Scientist: How does a binder grip a surface where greasy side chains sit among polar groups and exposed backbone? It has to cover the first and find hydrogen-bond partners for the rest. That is the problem a nanobody faces on this bacterial protein containing a phytochrome chromophore attachment site domain.

The target is: MVQTLHSLVSSLAIAQNESELRSRFMDCARELFEAETWGWKSLNDRFEIVDCELQGVSNTILKHYQEVGCDRDPLMRFAIEHHTPVHEQIIFTSEQWQCSLIYQHVFSRYHIEHIAIAPIIGNGRLLGKMYVART

The starting nanobody is: EVQLVESGGGVVQPGGSLRLSCAASGSPVSDGLTAWYRQAPGKQRELVALINQDGIIISADSVKGRFTISRVNAKDTVYLQMNSLRPEDTALYYCYMFKVGRYDVDDYWGQGTLVTVSS

Predicted starting complex, target first:
Amino acid sequence: MVQTLHSLVSSLAIAQNESELRSRFMDCARELFEAETWGWKSLNDRFEIVDCELQGVSNTILKHYQEVGCDRDPLMRFAIEHHTPVHEQIIFTSEQWQCSLIYQHVFSRYHIEHIAIAPIIGNGRLLGKMYVART
Amino acid sequence: EVQLVESGGGVVQPGGSLRLSCAASGSPVSDGLTAWYRQAPGKQRELVALINQDGIIISADSVKGRFTISRVNAKDTVYLQMNSLRPEDTALYYCYMFKVGRYDVDDYWGQGTLVTVSS
Repeated sequence: MVQTLHSLVSSLAIAQNESELRSRFMDCARELFEAETWGWKSLNDRFEIVDCELQGVSNTILKHYQEVGCDRDPLMRFAIEHHTPVHEQIIFTSEQWQCSLIYQHVFSRYHIEHIAIAPIIGNGRLLGKMYVART
Repeated sequence: EVQLVESGGGVVQPGGSLRLSCAASGSPVSDGLTAWYRQAPGKQRELVALINQDGIIISADSVKGRFTISRVNAKDTVYLQMNSLRPEDTALYYCYMFKVGRYDVDDYWGQGTLVTVSS
């Protein structure tokens, strides 16, 4: 999962085709990553979400995520700071994951047990993120 | 409080080797993800290699085959063995630790140790 996301993010560096990559990702994520939940978020210069596309999960997950806040999402913080894809198993032990606020308040409510995210970087700037998840 | 102290930097000829050490205090190195970053003059800081709590290692493509990260838990120390050094490896090398908690994350940076590769 993380290696495939790393390869996909690296492909963005050669192409001016963010829109094409988004369409391919959203159409094929189930087959490419064995994902049950996936999404794409686009950000503006102030890191505010300007567009969001989700599959396999209710949009109410966004409300629960906002209650935690992105500053208390270790996956998001690591991925953005280091411009690298990350899976929960890279930064958490299984016990740390299951005890974390982000898992308990957000992901477990939606039966998400495993998640990987990747930042979308264009010309050295964070443009958004993609994520894949499953039970 | 967690403190990270790097050592082992210096001046070396191209093709040479150096071993960097990062001594941690205030937390076992096994409690978090530990990494080496580097920053060359005029460039952004970049990841060199990391080792997580379970021993999973990720290295930057530019150093694969030449640099090896390792951890000795009994000494609370992380190492970066640097072989086949090139002038473009010249940078300030930082030790970094990322710890996840129940409600927050903490990250810690060392002061850096300078590596200069020149004839």

Colleague: The structures are computer models, and every effect on binding is predicted from them, not measured. Numbering runs sequentially along each chain, with no antibody scheme. The nanobody meets a largely helical site through its three CDR loops and framework Tyr37. The best design so far serves as the baseline.

Scientist: Take N52V with R102M. In CDR2, Asn52 hydrogen-bonds to the backbone of target Gln89 and Ile90. In CDR3, Arg102 pairs its backbone with that of target Leu101. What is the net effect?

Colleague: A large predicted loss, with no reliable pose to inspect. Valine's side chain cannot hydrogen-bond and methionine drops a charge, but either swap could be responsible.

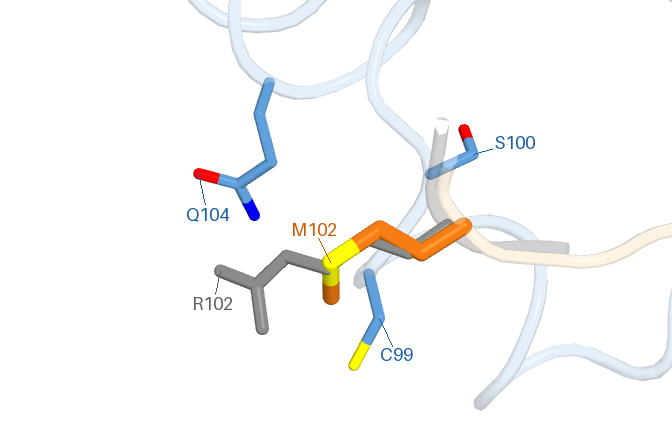
R102M near target Cys99, Ser100 and Gln104, with the old side chain gray, the new one orange and target residues blue. Here and below, any dashes link polar atoms that lie close in one sampled model; the text counts only contacts that most of the models share.

Scientist: What is the likely effect of N52V with Y103I? Tyr103 in CDR3 rests against target Leu101.

Colleague: Likely a loss, and again the pose is uncertain. Appearing in both mutants makes N52V a suspect, though it has not been separated from its partners.

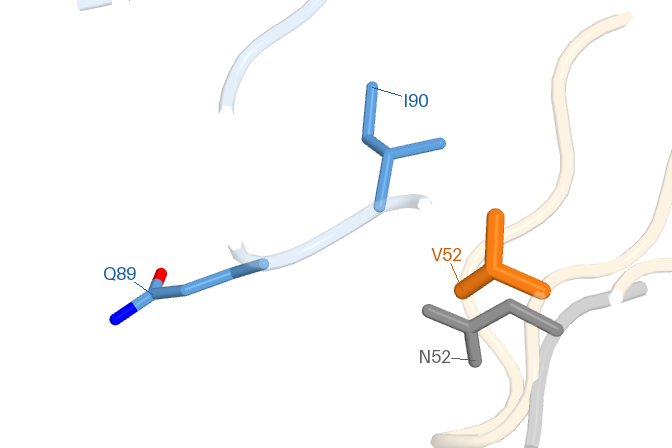
N52V beside target Gln89 and Ile90.

Scientist: Phe98 in CDR3 lies against target Phe78 and Ile91. Am I right to think F98V binds more poorly?

Colleague: Yes, far more poorly by prediction, and the model finds no convincing placement. Valine is still hydrophobic, so it probably lacks the ring's reach and breadth.

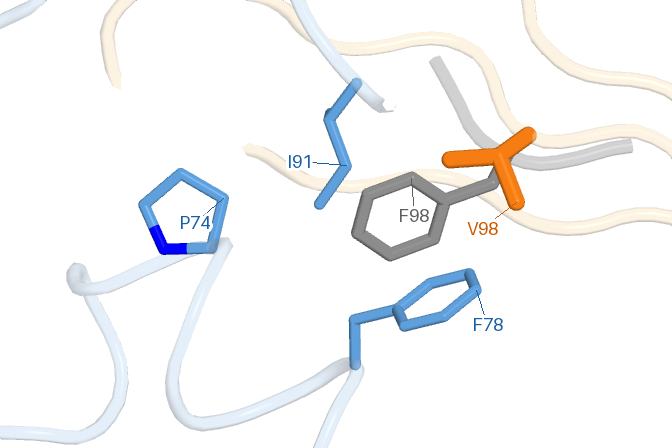
F98V with target Pro74, Phe78 and Ile91.

Scientist: Tyr96 in CDR3 both leans on target His82 and hydrogen-bonds to it. With Y96Q, plus R102N at the backbone contact to Leu101, does the nanobody hold on as well?

Colleague: No, it is expected to hold less well, with no trustworthy pose. Glutamine can hydrogen-bond but offers histidine no ring, which may matter, although R102N could contribute too.

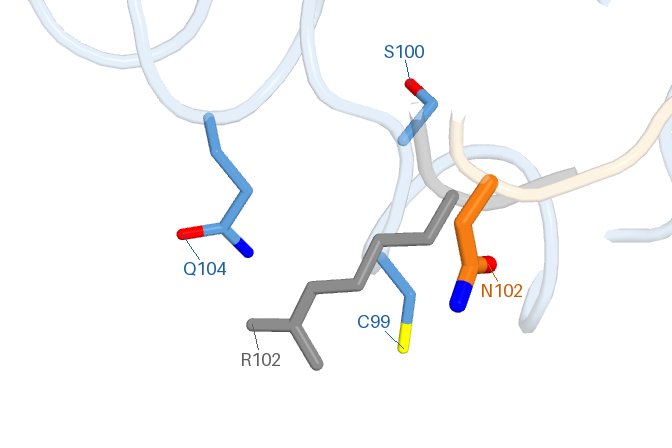
R102N near target Cys99, Ser100 and Gln104.

Scientist: Val105 in CDR3 touches target Pro74 and Arg77, and its backbone hydrogen-bonds to Arg77. Is V105F going to bind worse?

Colleague: No, it is predicted to bind better and becomes the baseline. The ring spreads over target Asp71, Arg72, Asp73, Pro74 and Arg77. In this version of the loop, the extra coverage seems to outweigh losing the hydrogen bond.

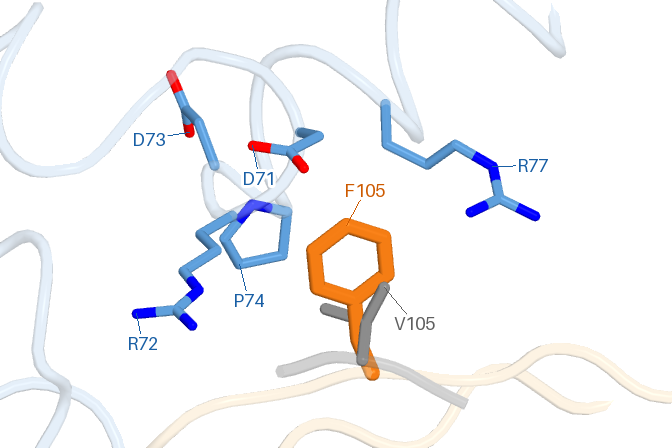
V105F along target Asp71 to Pro74 and Arg77.

Scientist: Now F105L replaces that ring, together with V100L. Val100 in CDR3 nestles among target Pro74, Ile91, Phe92 and Gln96. What is the net result?

Colleague: A large computed loss, without a dependable pose. Leucine may be too long for valine's niche, but the swap at 105 confounds that reading.

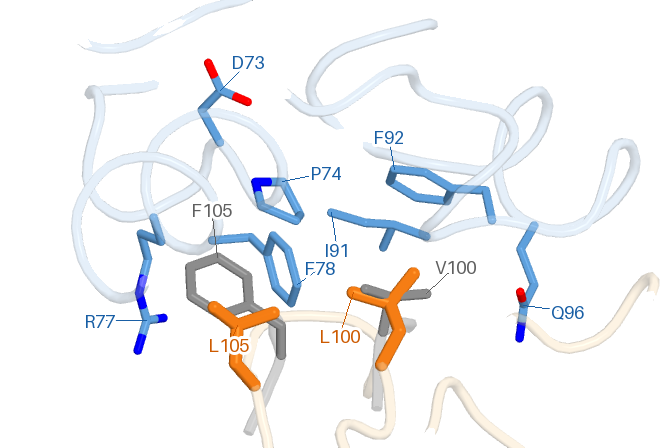
F105L and V100L with target Pro74, Arg77, Ile91, Phe92 and Gln96.

Scientist: What are D54T and I58R likely to do in CDR2? Asp54 only grazes target Phe92 and Thr93, while Ile58 sits against target Ile90.

Colleague: Likely a gain, and both join the baseline. Thr54 just brushes Thr93, whereas Arg58 hydrogen-bonds to target Thr84 and the backbone of Pro85. A long hydrogen-bond donor plausibly suits that polar loop, though removing the charge at 54 may also help.

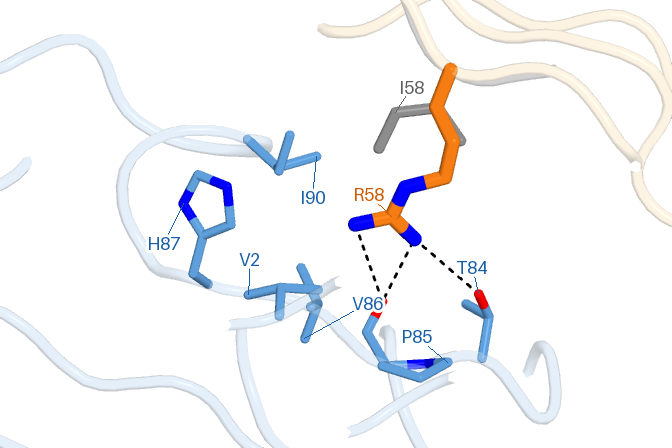
I58R with target Thr84, Pro85 and Ile90.

Scientist: Leu33 in CDR1 covers target Phe78, Ile90 and Ile91. Is it true that L33V, with V100L in the niche by Phe92, weakens binding?

Colleague: Yes, greatly, according to the prediction, and no pose is credible. Valine may fall short of the hydrophobic patch, or leucine may crowd its niche. Neither is isolated.

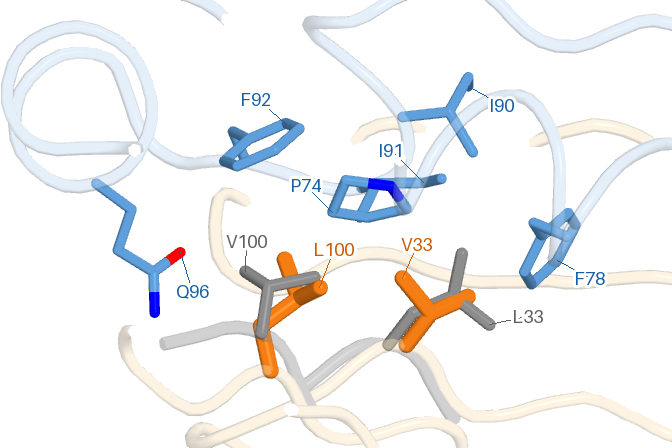
V100L and L33V with target Pro74, Phe78, Ile90, Ile91 and Phe92.

Scientist: R58G removes the side chain bonded to target Thr84 and Pro85. F98Y adds a hydroxyl to the ring now touching target Pro74, Phe78 and Ile91. Does that mutant hold on as well?

Colleague: No, its modelled grip is far weaker. Tyr98 keeps those contacts and adds a hydrogen bond to the Pro74 backbone, but Gly58 makes no lasting contact. Losing arginine looks the likelier cause.

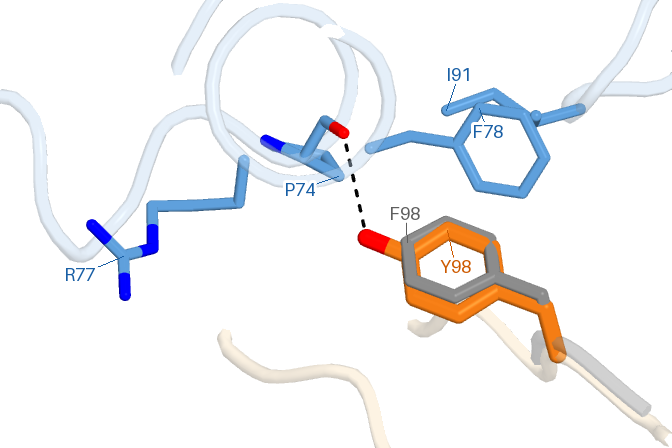
F98Y with target Pro74, Arg77, Phe78 and Ile91.

Scientist: Leu50 in CDR2 touches target Ile90, and Tyr96 engages target His82. Will L50I with Y96W bind worse?

Colleague: Yes, much worse in the prediction. Ile50 contacts target Phe78 instead. Trp96 touches Phe78 and His82 but lacks the hydrogen bond, and the nanobody's Phe98 loses Phe78. The newcomers may be displacing a well-fitted ring.

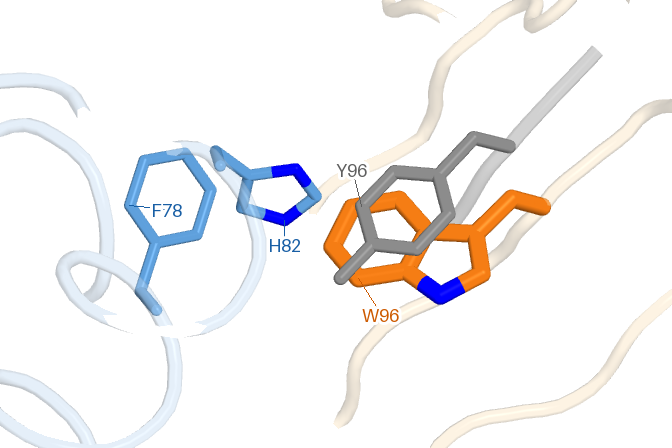
Y96W beside target Phe78 and His82.

Scientist: Gln53 in CDR2 touches target Thr93 and hydrogen-bonds to target Gln96 and the Ile91 backbone. What is the net effect of Q53E, with Y103F at the Leu101 contact?

Colleague: A predicted net loss. Phe103 still meets Leu101, and Glu53 keeps Thr93 and Gln96, but the backbone bond goes. Arg58 gains target Ile90 while Val100 loses Gln96. Glutamate cannot donate to a backbone carbonyl, a plausible cause, though Y103F is not cleared.

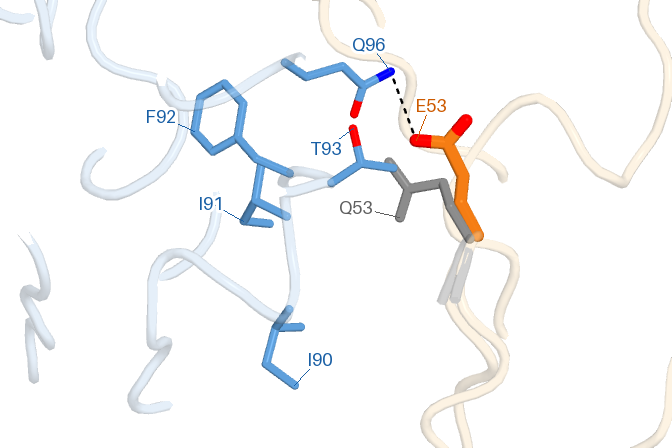
Q53E with target Ile91, Thr93 and Gln96.

Scientist: What should I expect from N52S with F98Y? Asn52 touches target Ile90 besides making its backbone bonds, and Phe98 lies on the Pro74, Phe78 and Ile91 patch.

Colleague: Likely no real change, so the baseline stays. Ser52 touches Ile90 without the bonds, and Tyr98 again bonds to Pro74. The nanobody's Ile56 gains target Gln89 and Ile90, while Val100 loses Gln96. Gains may offset losses. Tyrosine seems tolerable, which strengthens the earlier case against R58G.

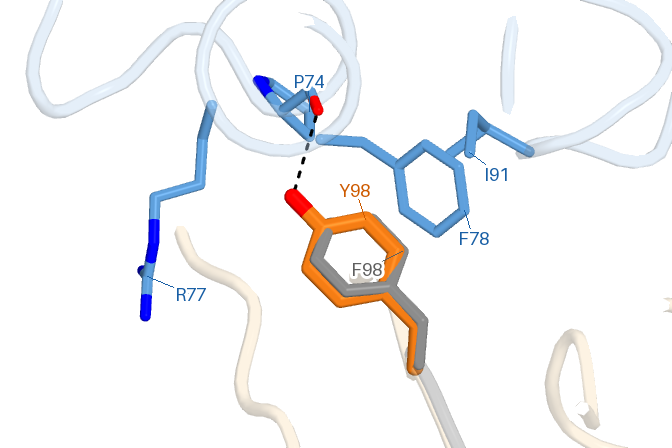
F98Y among target Pro74, Phe78 and Ile91.

Scientist: V100T keeps roughly the shape that fits among target Pro74, Ile91, Phe92 and Gln96. Would I be right that it binds more poorly?

Colleague: Yes, the predicted drop is large. Thr100 hydrogen-bonds to the Ile91 backbone and touches Ile91 and Phe92, and Arg58 picks up Ile90, but position 100 loses Pro74 and Gln96. A hydroxyl apparently cannot replace the methyl's nonpolar fit.

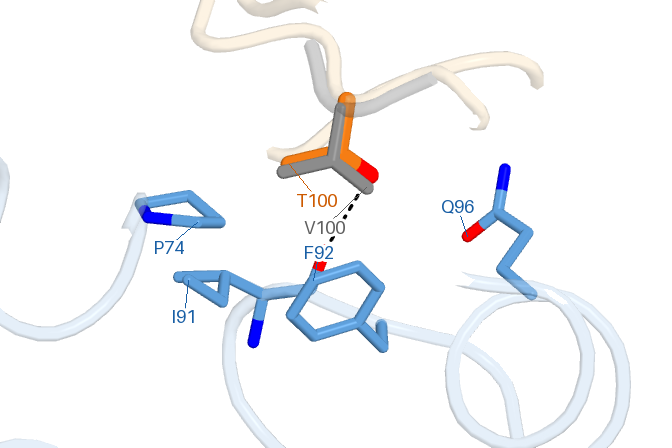
V100T with target Pro74, Ile91, Phe92 and Gln96.

Scientist: In this baseline, Arg102 hydrogen-bonds to target Gln104 and the Cys99 backbone, besides pairing with Leu101. Does R102K hold on as well?

Colleague: Yes, about as well in the model, and it is not adopted. Lysine keeps only the backbone pairing with Leu101, so the other two bonds seem dispensable, at least while the positive charge remains.

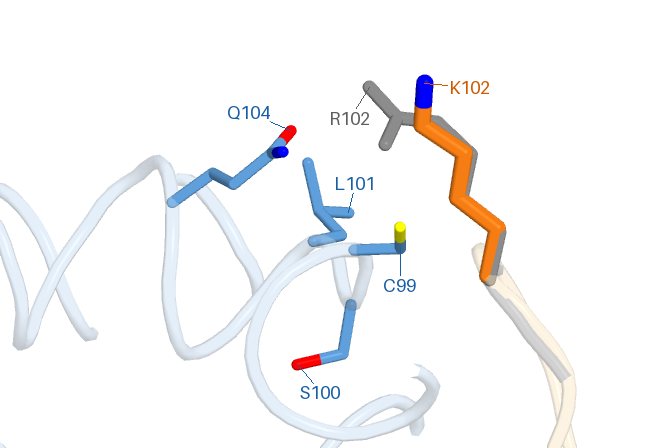
R102K with target Cys99, Leu101 and Gln104.

Scientist: Phe105 spans target Asp71 through Pro74, plus Arg77. Is F105Y going to bind worse?

Colleague: No, about equally by prediction, so phenylalanine stays. Tyrosine retains those contacts and hydrogen-bonds to the Asp71 backbone. That bond may merely replace one with water.

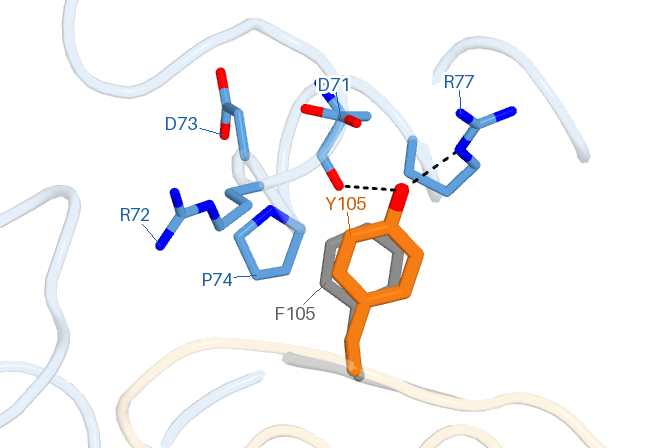
F105Y along target Asp71 to Pro74 and Arg77.

Scientist: And the net effect of V100P, where valine meets target Pro74, Ile91, Phe92 and Gln96?

Colleague: A large predicted loss. Proline touches only Phe92, and Phe105 loses target Asp71, although the nanobody's Asp31 gains a backbone hydrogen bond to Gln96. Proline probably underfills the niche and distorts the loop.

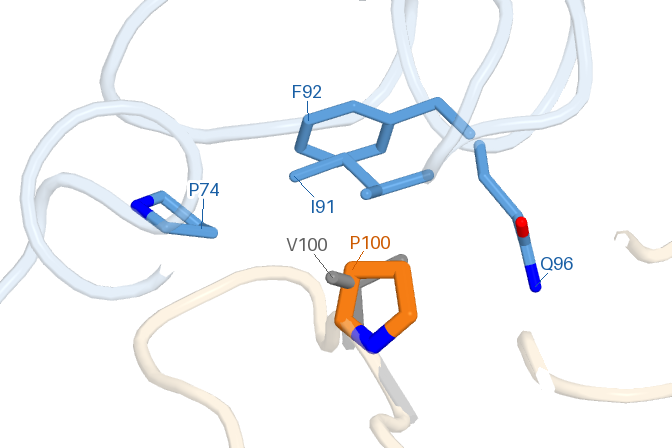
V100P with target Pro74, Ile91, Phe92 and Gln96.

Scientist: Asp104 in CDR3 has no persistent target contact, while Phe105 covers the stretch around target Pro74. What is likely with D104G and F105A?

Colleague: Likely a gain, and both enter the baseline. Gly104 skims target Arg72 and Pro74. Ala105 touches Pro74 and restores the backbone hydrogen bond to Arg77. The contacts alone don't explain the improvement. Glycine may let the loop settle, or removing a negative charge near target Asp71 and Asp73 may help.

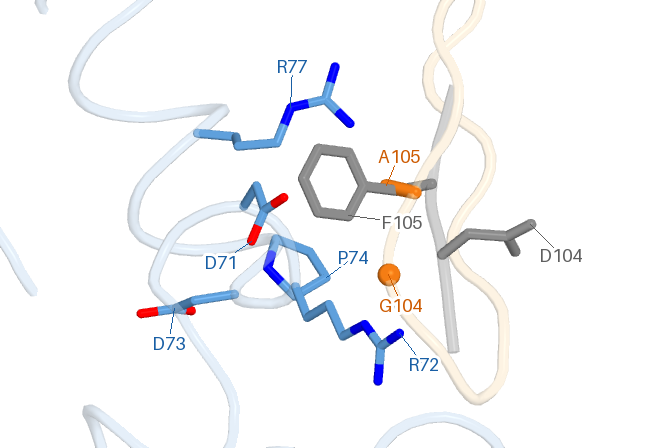
F105A and D104G with target Asp71 to Pro74 and Arg77.

Scientist: Is it true that Q53H binds more poorly? It replaces the glutamine linking target Ile91, Thr93 and Gln96.

Colleague: Yes, the computed loss is large. Histidine touches Phe92 and Thr93 and bonds to the Phe92 backbone, abandoning Ile91 and Gln96. The nanobody's Leu33 also loses Ile90 and Ile91. The rigid ring seems unable to reproduce glutamine's geometry.

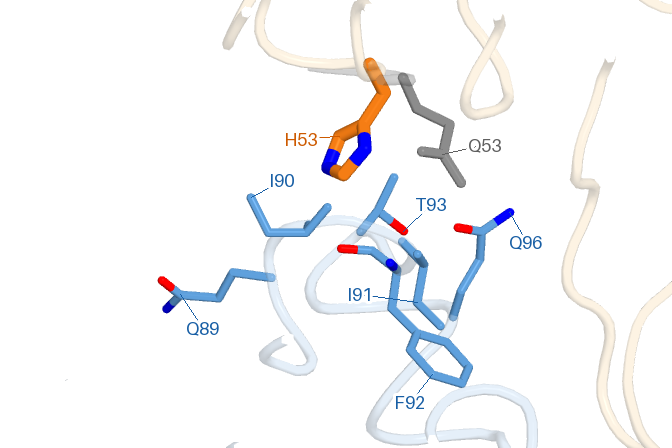
Q53H with target Ile91, Phe92, Thr93 and Gln96.

Scientist: Which design comes out best overall?

Colleague: The one carrying D54T, I58R, D104G and V105A. It is predicted to bind far better than the start, with moderate confidence in its interface.

Its sequence is: EVQLVESGGGVVQPGGSLRLSCAASGSPVSDGLTAWYRQAPGKQRELVALINQTGIIRSADSVKGRFTISRVNAKDTVYLQMNSLRPEDTALYYCYMFKVGRYGADDYWGQGTLVTVSS

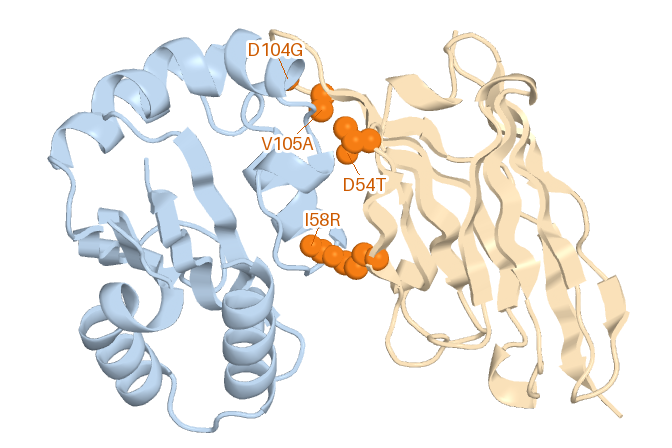
The final complex, with the target pale blue, the nanobody pale orange and side chains that differ from the start as orange spheres.

Scientist: So what does this target want from a binder?

Colleague: The predictions favor a closely fitted hydrophobic core over target Pro74, Phe78, Ile90, Ile91 and Phe92, supplied by the nanobody's Leu33, an aromatic ring at 98 and valine at 100. Single swaps give the firmest warnings: avoid shrinking 98 to valine, or putting threonine or proline at 100. Leucine at 100 also looks poor, though it appears only in pairs.

Around that core, they favor well-placed polar groups. Gln53 bonds to the target's Ile91 backbone, a link both replacements lose. Arg58 reaches target Thr84 and Pro85, and Tyr96 joins Tyr37 at target His82, although the evidence for 58 and 96 comes from paired swaps. The nanobody's Asp107 keeps an untested salt bridge to target Arg77.

The edge by target Leu101 accepts arginine or lysine at 102. Position 105 appears to depend on its neighbor, with an aromatic ring doing well beside Asp104, and alanine beside Gly104 doing better. Above all, the predictions argue against trading the core's fit for an extra hydrogen bond.